Biochemist: The target is an HPr family phosphocarrier protein from Pasteurellaceae, possibly just one domain of it, and the binder is a 70-residue minibinder.

Target sequence: MANLLDPQCQQQLLNGSATQVVAALQGKVEEVPATANTTASATSTASATEGQLEATFTIKNEHGLHARPSAVLINEVKKYKSTIQVKNIDRDTGFVNAKSLMKVVGLGTTKGQRLCFIAQGEDAEQALKGIGEAINAGLGE

Starting binder: SDDDEEAAELIRLIRENPDLTEEEKREILKYLRELKERDPEAHRRFVKDFLENFEEIVRILKEARRRENG

Computed backbone of the complex, before any changes:
């Protein structure tokens, strides 16, 4: 008896929005079990998370998110109108406002730790992409 | 000591800077106090880093504030 679902990653997009594209670009989306099947049925068209995207990035800065790289990060975050929150997965923090320098610094992020960003709004996709690019570029370091 | 002098200089620069809002000043100074109590070595590194990049950090905060307000 097989209770293992084969996740086919096809359940997204029922909203016709491009917001799920960012998750696919991360390549690590939890792969919703697409066998939730596209029941093209309208019932699931009202996804409550339609404008909310999530992405995780690893901090590479040798000394973590100290003051300057944190400032560079929030400057990138503030380019977007979306509501953006961030937590440090490896320290098991709660989400904080990613547009606040002190909240970001307060996550205590060190080299190699992972930050999870949640963005909600019309530019959420662009926000997560820009944040990821900034982090991968080293946040000015 | 040099560490105490750097912390005092940063506090003065923050308090006297016309480009920081009063809310920003309060948040930064509060964080400095709390960090010093919690982790004095992290406080020292934070102070040195902030001092070395003071003008850029303030400019970034000012720019970010303008973006937020439109």

What is the site like?

Structural biologist: It is mostly helical. The target offers a hydrophobic surface of Ala67, Ala71, Leu101, Met102 and Val105, along with polar His66, Arg68, Asn75, Lys78 and Lys79. The binder meets it with its second and third helices and its tail. All the structures and outcomes here are model predictions, untested by experiment.

Biochemist: Does the Arg67Phe candidate gain or lose affinity?

Structural biologist: It gains predicted affinity and becomes the current lead. Arg67, in the binder's tail, lies against the target's Lys79, whereas phenylalanine reaches Lys78 too. The binder's Ala64 backbone also gains a hydrogen bond to the target's Asn75. A neutral ring probably suits the lysines' hydrocarbon stems better than another positive charge does.

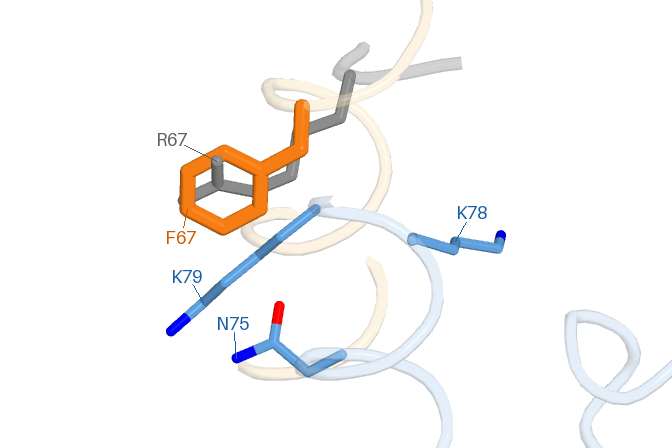
Arg67Phe beside the target's Asn75, Lys78 and Lys79, with the old side chain gray, the new one orange and target residues blue. In every panel, a dashed line is a polar contact in that particular model; the description keeps to bonds found in a majority of the models.

Biochemist: Does Ile60Phe impair binding?

Structural biologist: Yes, predicted binding suffers badly. Ile60, on the binder's third helix, fits against the target's Ala71, Val72 and Asn75. With phenylalanine, no reliable bound arrangement emerges. The ring may be too bulky where the helices approach so closely.

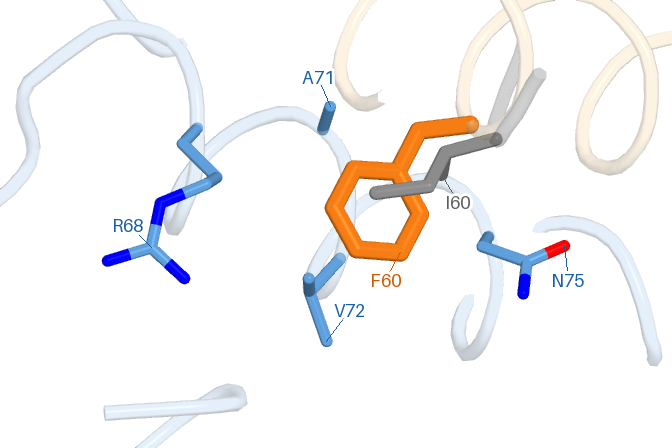
Ile60Phe laid onto the earlier design's pose, with the target's Arg68, Ala71, Val72 and Asn75.

Biochemist: Does binding survive Ile57Leu intact?

Structural biologist: No, it is expected to weaken greatly. Ile57, on the same helix, rests against the target's Ala67 and Arg68, and the leucine version cannot be placed with confidence. The two are isomers, so shape is the likely issue: leucine branches farther from the backbone.

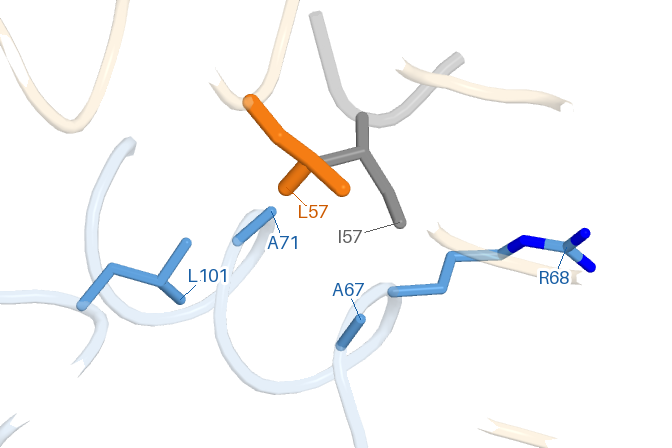
Ile57Leu near the target's Ala67, Arg68, Ala71 and Leu101.

Biochemist: Is affinity gained or lost with Glu56Asp and Glu68Ala together?

Structural biologist: The predicted gain is large, and this becomes the current lead. On the third helix, the shorter Asp56 keeps the glutamate's salt bridge to the target's Arg68, with less packing. In the tail, the binder's Glu68 gives up its salt bridge to the target's Lys78, which alanine only grazes. These contacts don't explain the gain, and neither substitution can be credited alone.

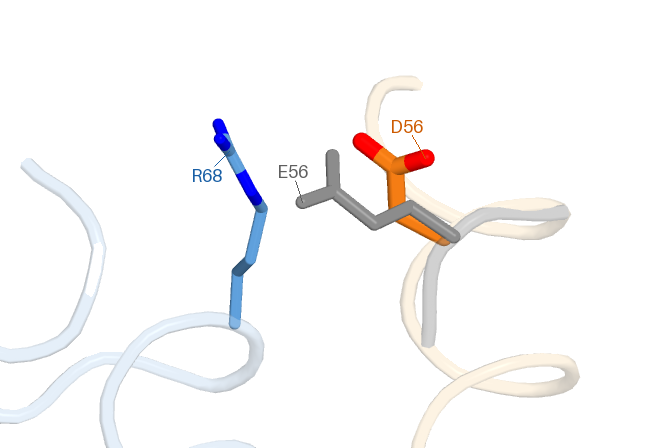
Glu56Asp with the target's Arg68.

Biochemist: Is binding impaired by Asn53Asp?

Structural biologist: No, it improves in the model, and the current lead takes it on. Both side chains lie against the target's Arg68 from the third helix. A negative charge plausibly complements that arginine, though no direct salt bridge appears. The binder's Asp56 now nestles against it too, and its Asn69 gains a hydrogen bond to the backbone of the target's Lys78. The binder's Asp49, however, lets go of the target's His66 and Ala67.

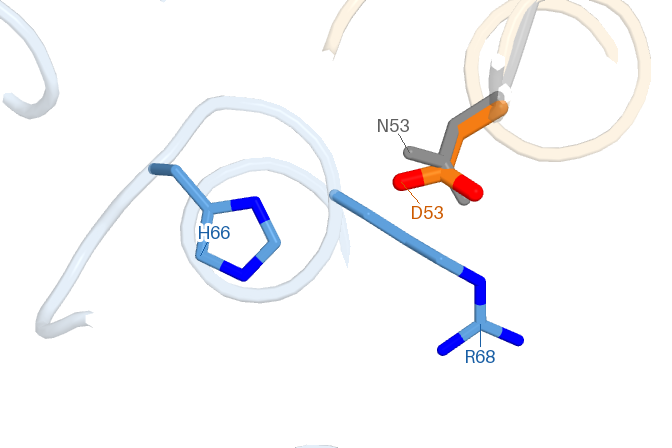
Asn53Asp with the target's His66 and Arg68.

Biochemist: Does binding come through Ile28Gln plus Phe46Asn intact?

Structural biologist: No, it is predicted to fall sharply. The binder's Ile28, on the second helix, touches the target's Met102, while its Phe46, on the third, covers Met102 and Val105. With both polar, there is no dependable pose. Amides are probably poor partners for this greasy patch, though the blame can't be divided between them.

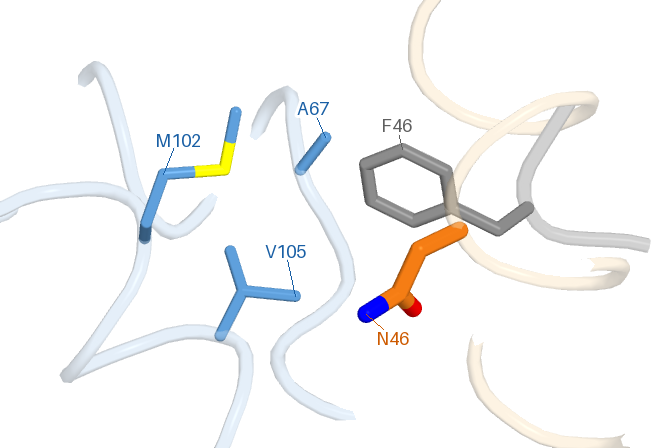
Phe46Asn with the target's Ala67, Met102 and Val105.

Biochemist: Does Asp53Val raise or lower affinity?

Structural biologist: It lowers predicted affinity a great deal. Valine still touches the target's Arg68, but the binder's Tyr31 loses the target's Gly106, and its Asn69 loses hydrogen bonds to the target's backbone. Taking asparagine, aspartate and valine together, I infer that this position prefers a polar group beside the arginine, ideally a negative one.

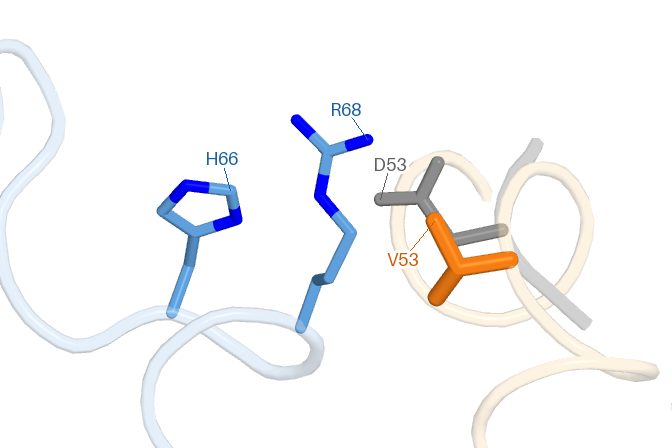
Asp53Val with the target's His66 and Arg68.

Biochemist: Does Gly70Gln hurt binding?

Structural biologist: No, predicted binding is about the same, so the current lead stays. This is the binder's last residue, and neither version holds a lasting contact with the target. Its neighbor Asn69 slips away from the target's Lys78, Lys79 and Tyr80, which suggests that those contacts contribute little.

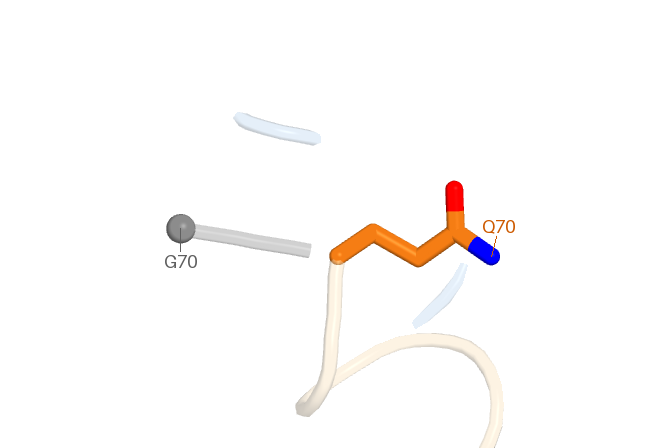
Gly70Gln, with the old binder laid onto the new pose and no target residue close enough to draw.

Biochemist: Does binding withstand Asn69Trp?

Structural biologist: Yes, it is essentially unchanged in the model, and the substitution isn't kept. The binder's Asn69 hydrogen-bonds to the backbone of the target's Lys78 and Lys79 and touches Tyr80 and Lys81. Tryptophan drops those bonds and lies across Lys79, Tyr80 and Lys81. Packing may compensate, or this end of the tail may simply matter little.

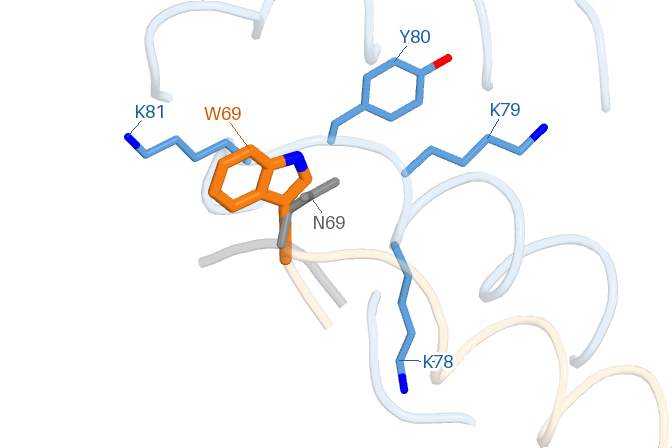
Asn69Trp with the target's Lys78, Lys79, Tyr80 and Lys81.

Biochemist: Does the Glu27Lys candidate gain or lose affinity?

Structural biologist: It loses heavily in the prediction. Glu27, on the binder's second helix, only brushes the target's Ser100 and Met102, yet lysine leaves the complex without a convincing arrangement. Such light contacts don't account for that. Perhaps a positive charge is unwelcome near a site already rich in them.

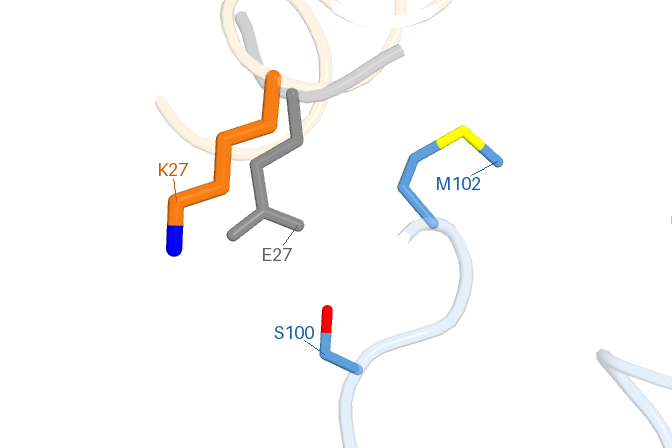
Glu27Lys laid onto the earlier design's pose, with the target's Ser100 and Met102.

Biochemist: Does Ile57Val impair binding?

Structural biologist: No, it improves predicted binding and joins the current lead. Valine keeps isoleucine's contacts with the target's Ala67 and Arg68. The binder's Phe46 trades the target's Met102 for Ala67, and its Asp49 hydrogen-bonds to the target's His63 and touches His66. Given the leucine result, this spot seems to favor branching next to the backbone, and the smaller valine may let the helix settle better.

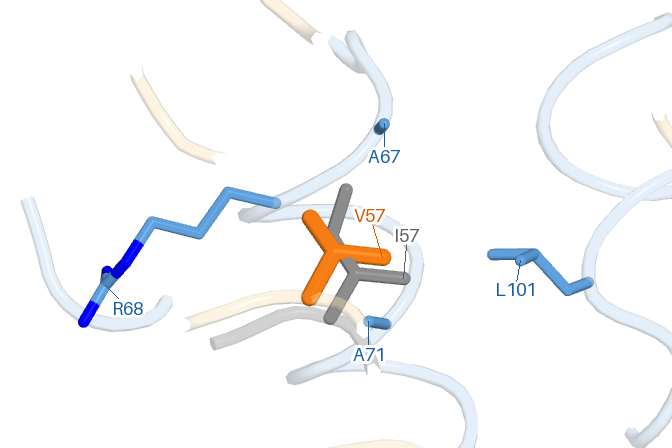
Ile57Val near the target's Ala67, Arg68, Ala71 and Leu101.

Biochemist: Does binding survive Tyr31Trp intact?

Structural biologist: No, it weakens markedly in the model. From the second helix, both rings contact the target's Met102 and Val105. The binder's Glu27 gains a hydrogen bond to the target's Ser100, but its Asp49 loses hold of the target's His63 and His66. The larger ring may shift the binder enough to disturb that edge.

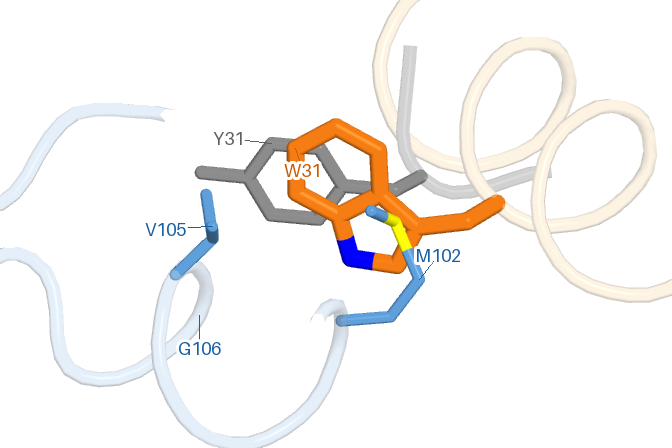
Tyr31Trp with the target's Met102, Val105 and Gly106.

Biochemist: Is affinity gained or lost with Phe46Val?

Structural biologist: A large loss is predicted. The binder's Phe46 spans the target's Ala67 and Val105, whereas valine makes no persistent contact. The hydrogen bond from the binder's Asp49 to the target's His63 also goes. Being hydrophobic seems insufficient here without the ring's reach.

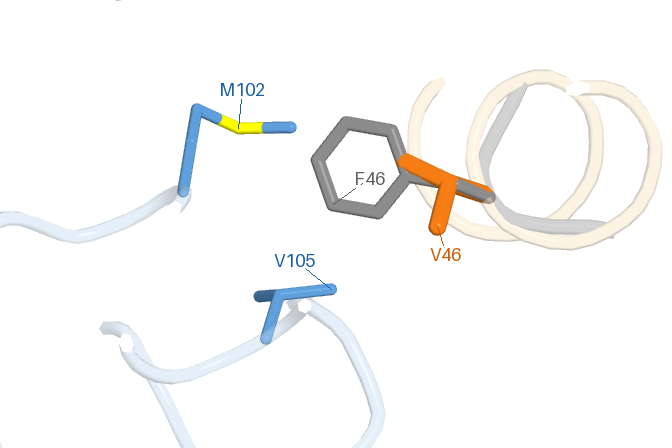
Phe46Val, with the old binder laid onto the new pose, near the target's Met102 and Val105.

Biochemist: Is binding impaired by Ile28Phe?

Structural biologist: Yes, severely, according to the prediction. Phenylalanine keeps isoleucine's contact with the target's Met102 and adds Leu101, while the binder's Asn69 loses contacts with the target's Lys79, Tyr80 and Lys81. The tail tolerates similar losses with Gly70Gln, so the contacts offer no clear explanation. The ring may crowd the hydrophobic patch.

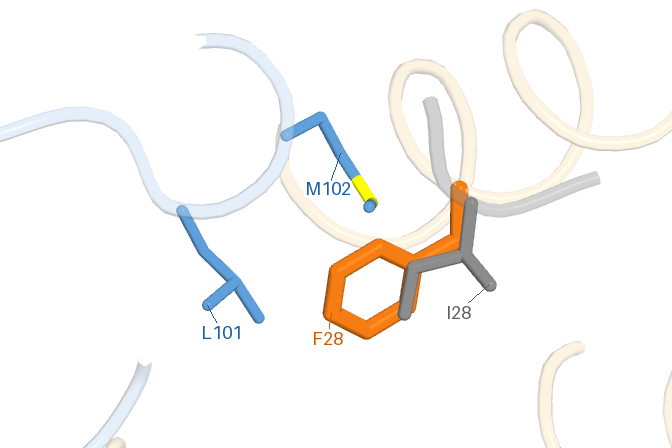
Ile28Phe with the target's Leu101 and Met102.

Biochemist: Does binding hold up under Asp56Tyr with Ile60Val?

Structural biologist: No, it is expected to be much weaker. Tyrosine gives up the salt bridge to the target's Arg68 and touches Val72 instead. Valine at binder position 60 keeps the target's Ala71 and Asn75 but loses Val72. The binder's Asp53 now forms a salt bridge with that arginine, while its Val57 loses contact with it. Lost charge pairing and thinner packing are both plausible causes, and this candidate can't separate them.

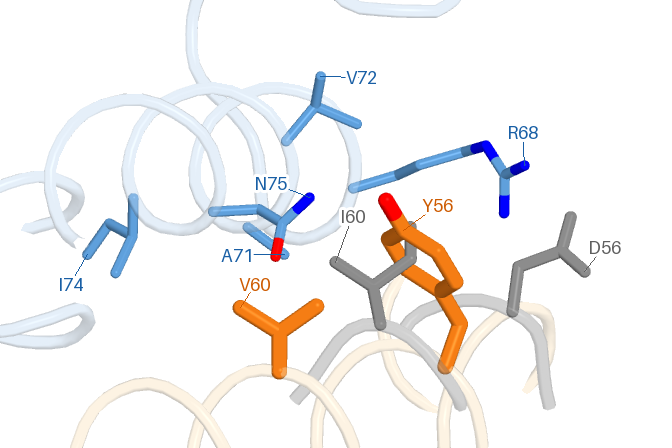
Asp56Tyr and Ile60Val with the target's Arg68, Ala71, Val72, Ile74 and Asn75.

Biochemist: Does Tyr31Thr raise or lower affinity?

Structural biologist: Predicted affinity drops steeply. Threonine still touches the target's Met102 but no longer reaches Val105. The binder's Phe46 regains the target's Met102, and its Asn69 loses hydrogen bonds to the target's backbone. Since both larger and smaller replacements fare poorly, tyrosine seems well sized for this patch.

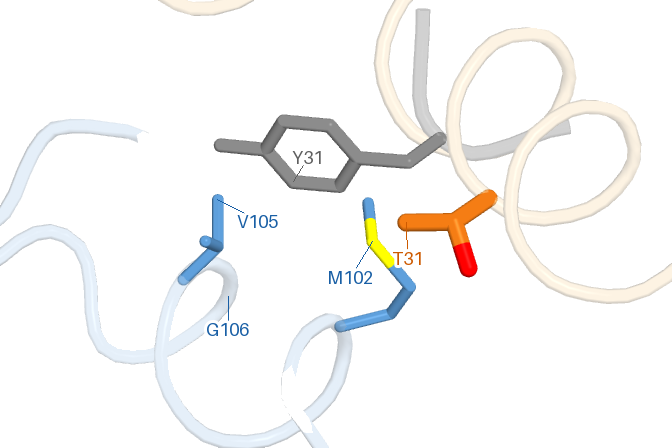
Tyr31Thr with the target's Met102, Val105 and Gly106.

Biochemist: Which design comes out best overall?

Structural biologist: The one carrying Asn53Asp, Glu56Asp, Ile57Val, Arg67Phe and Glu68Ala. It is predicted to bind far better than the start, and its interface is modelled with confidence.

Final binder: SDDDEEAAELIRLIRENPDLTEEEKREILKYLRELKERDPEAHRRFVKDFLEDFEDVVRILKEARRFANG

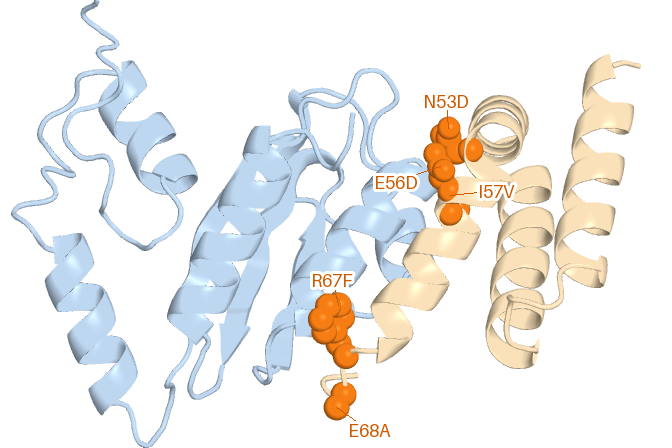
The final complex, with the target pale blue, the binder pale orange and side chains that differ from the start as orange spheres.

Biochemist: So what does this target want from a binder?

Structural biologist: The predictions favor closely fitted hydrophobic side chains. The binder's Ile28, Tyr31 and Phe46 cover the target's Met102, Val105 and Ala67, supported by the binder's Phe50 and Leu61, which no candidate varies. Compact, beta-branched Val57 and Ile60 suit the target helix running from Ala67 to Asn75. Aspartates at binder positions 53 and 56 complement the target's Arg68, and a neutral ring at binder position 67 suits the target's Lys78 and Lys79. Binder positions 69 and 70 appear tolerant.

The predictions argue against larger rings at binder positions 28, 31 and 60, small side chains at 31 or 46, leucine at 57, valine at 53, lysine at 27, and making 28 and 46 polar together. They favor matching shape and charge over simply adding contacts.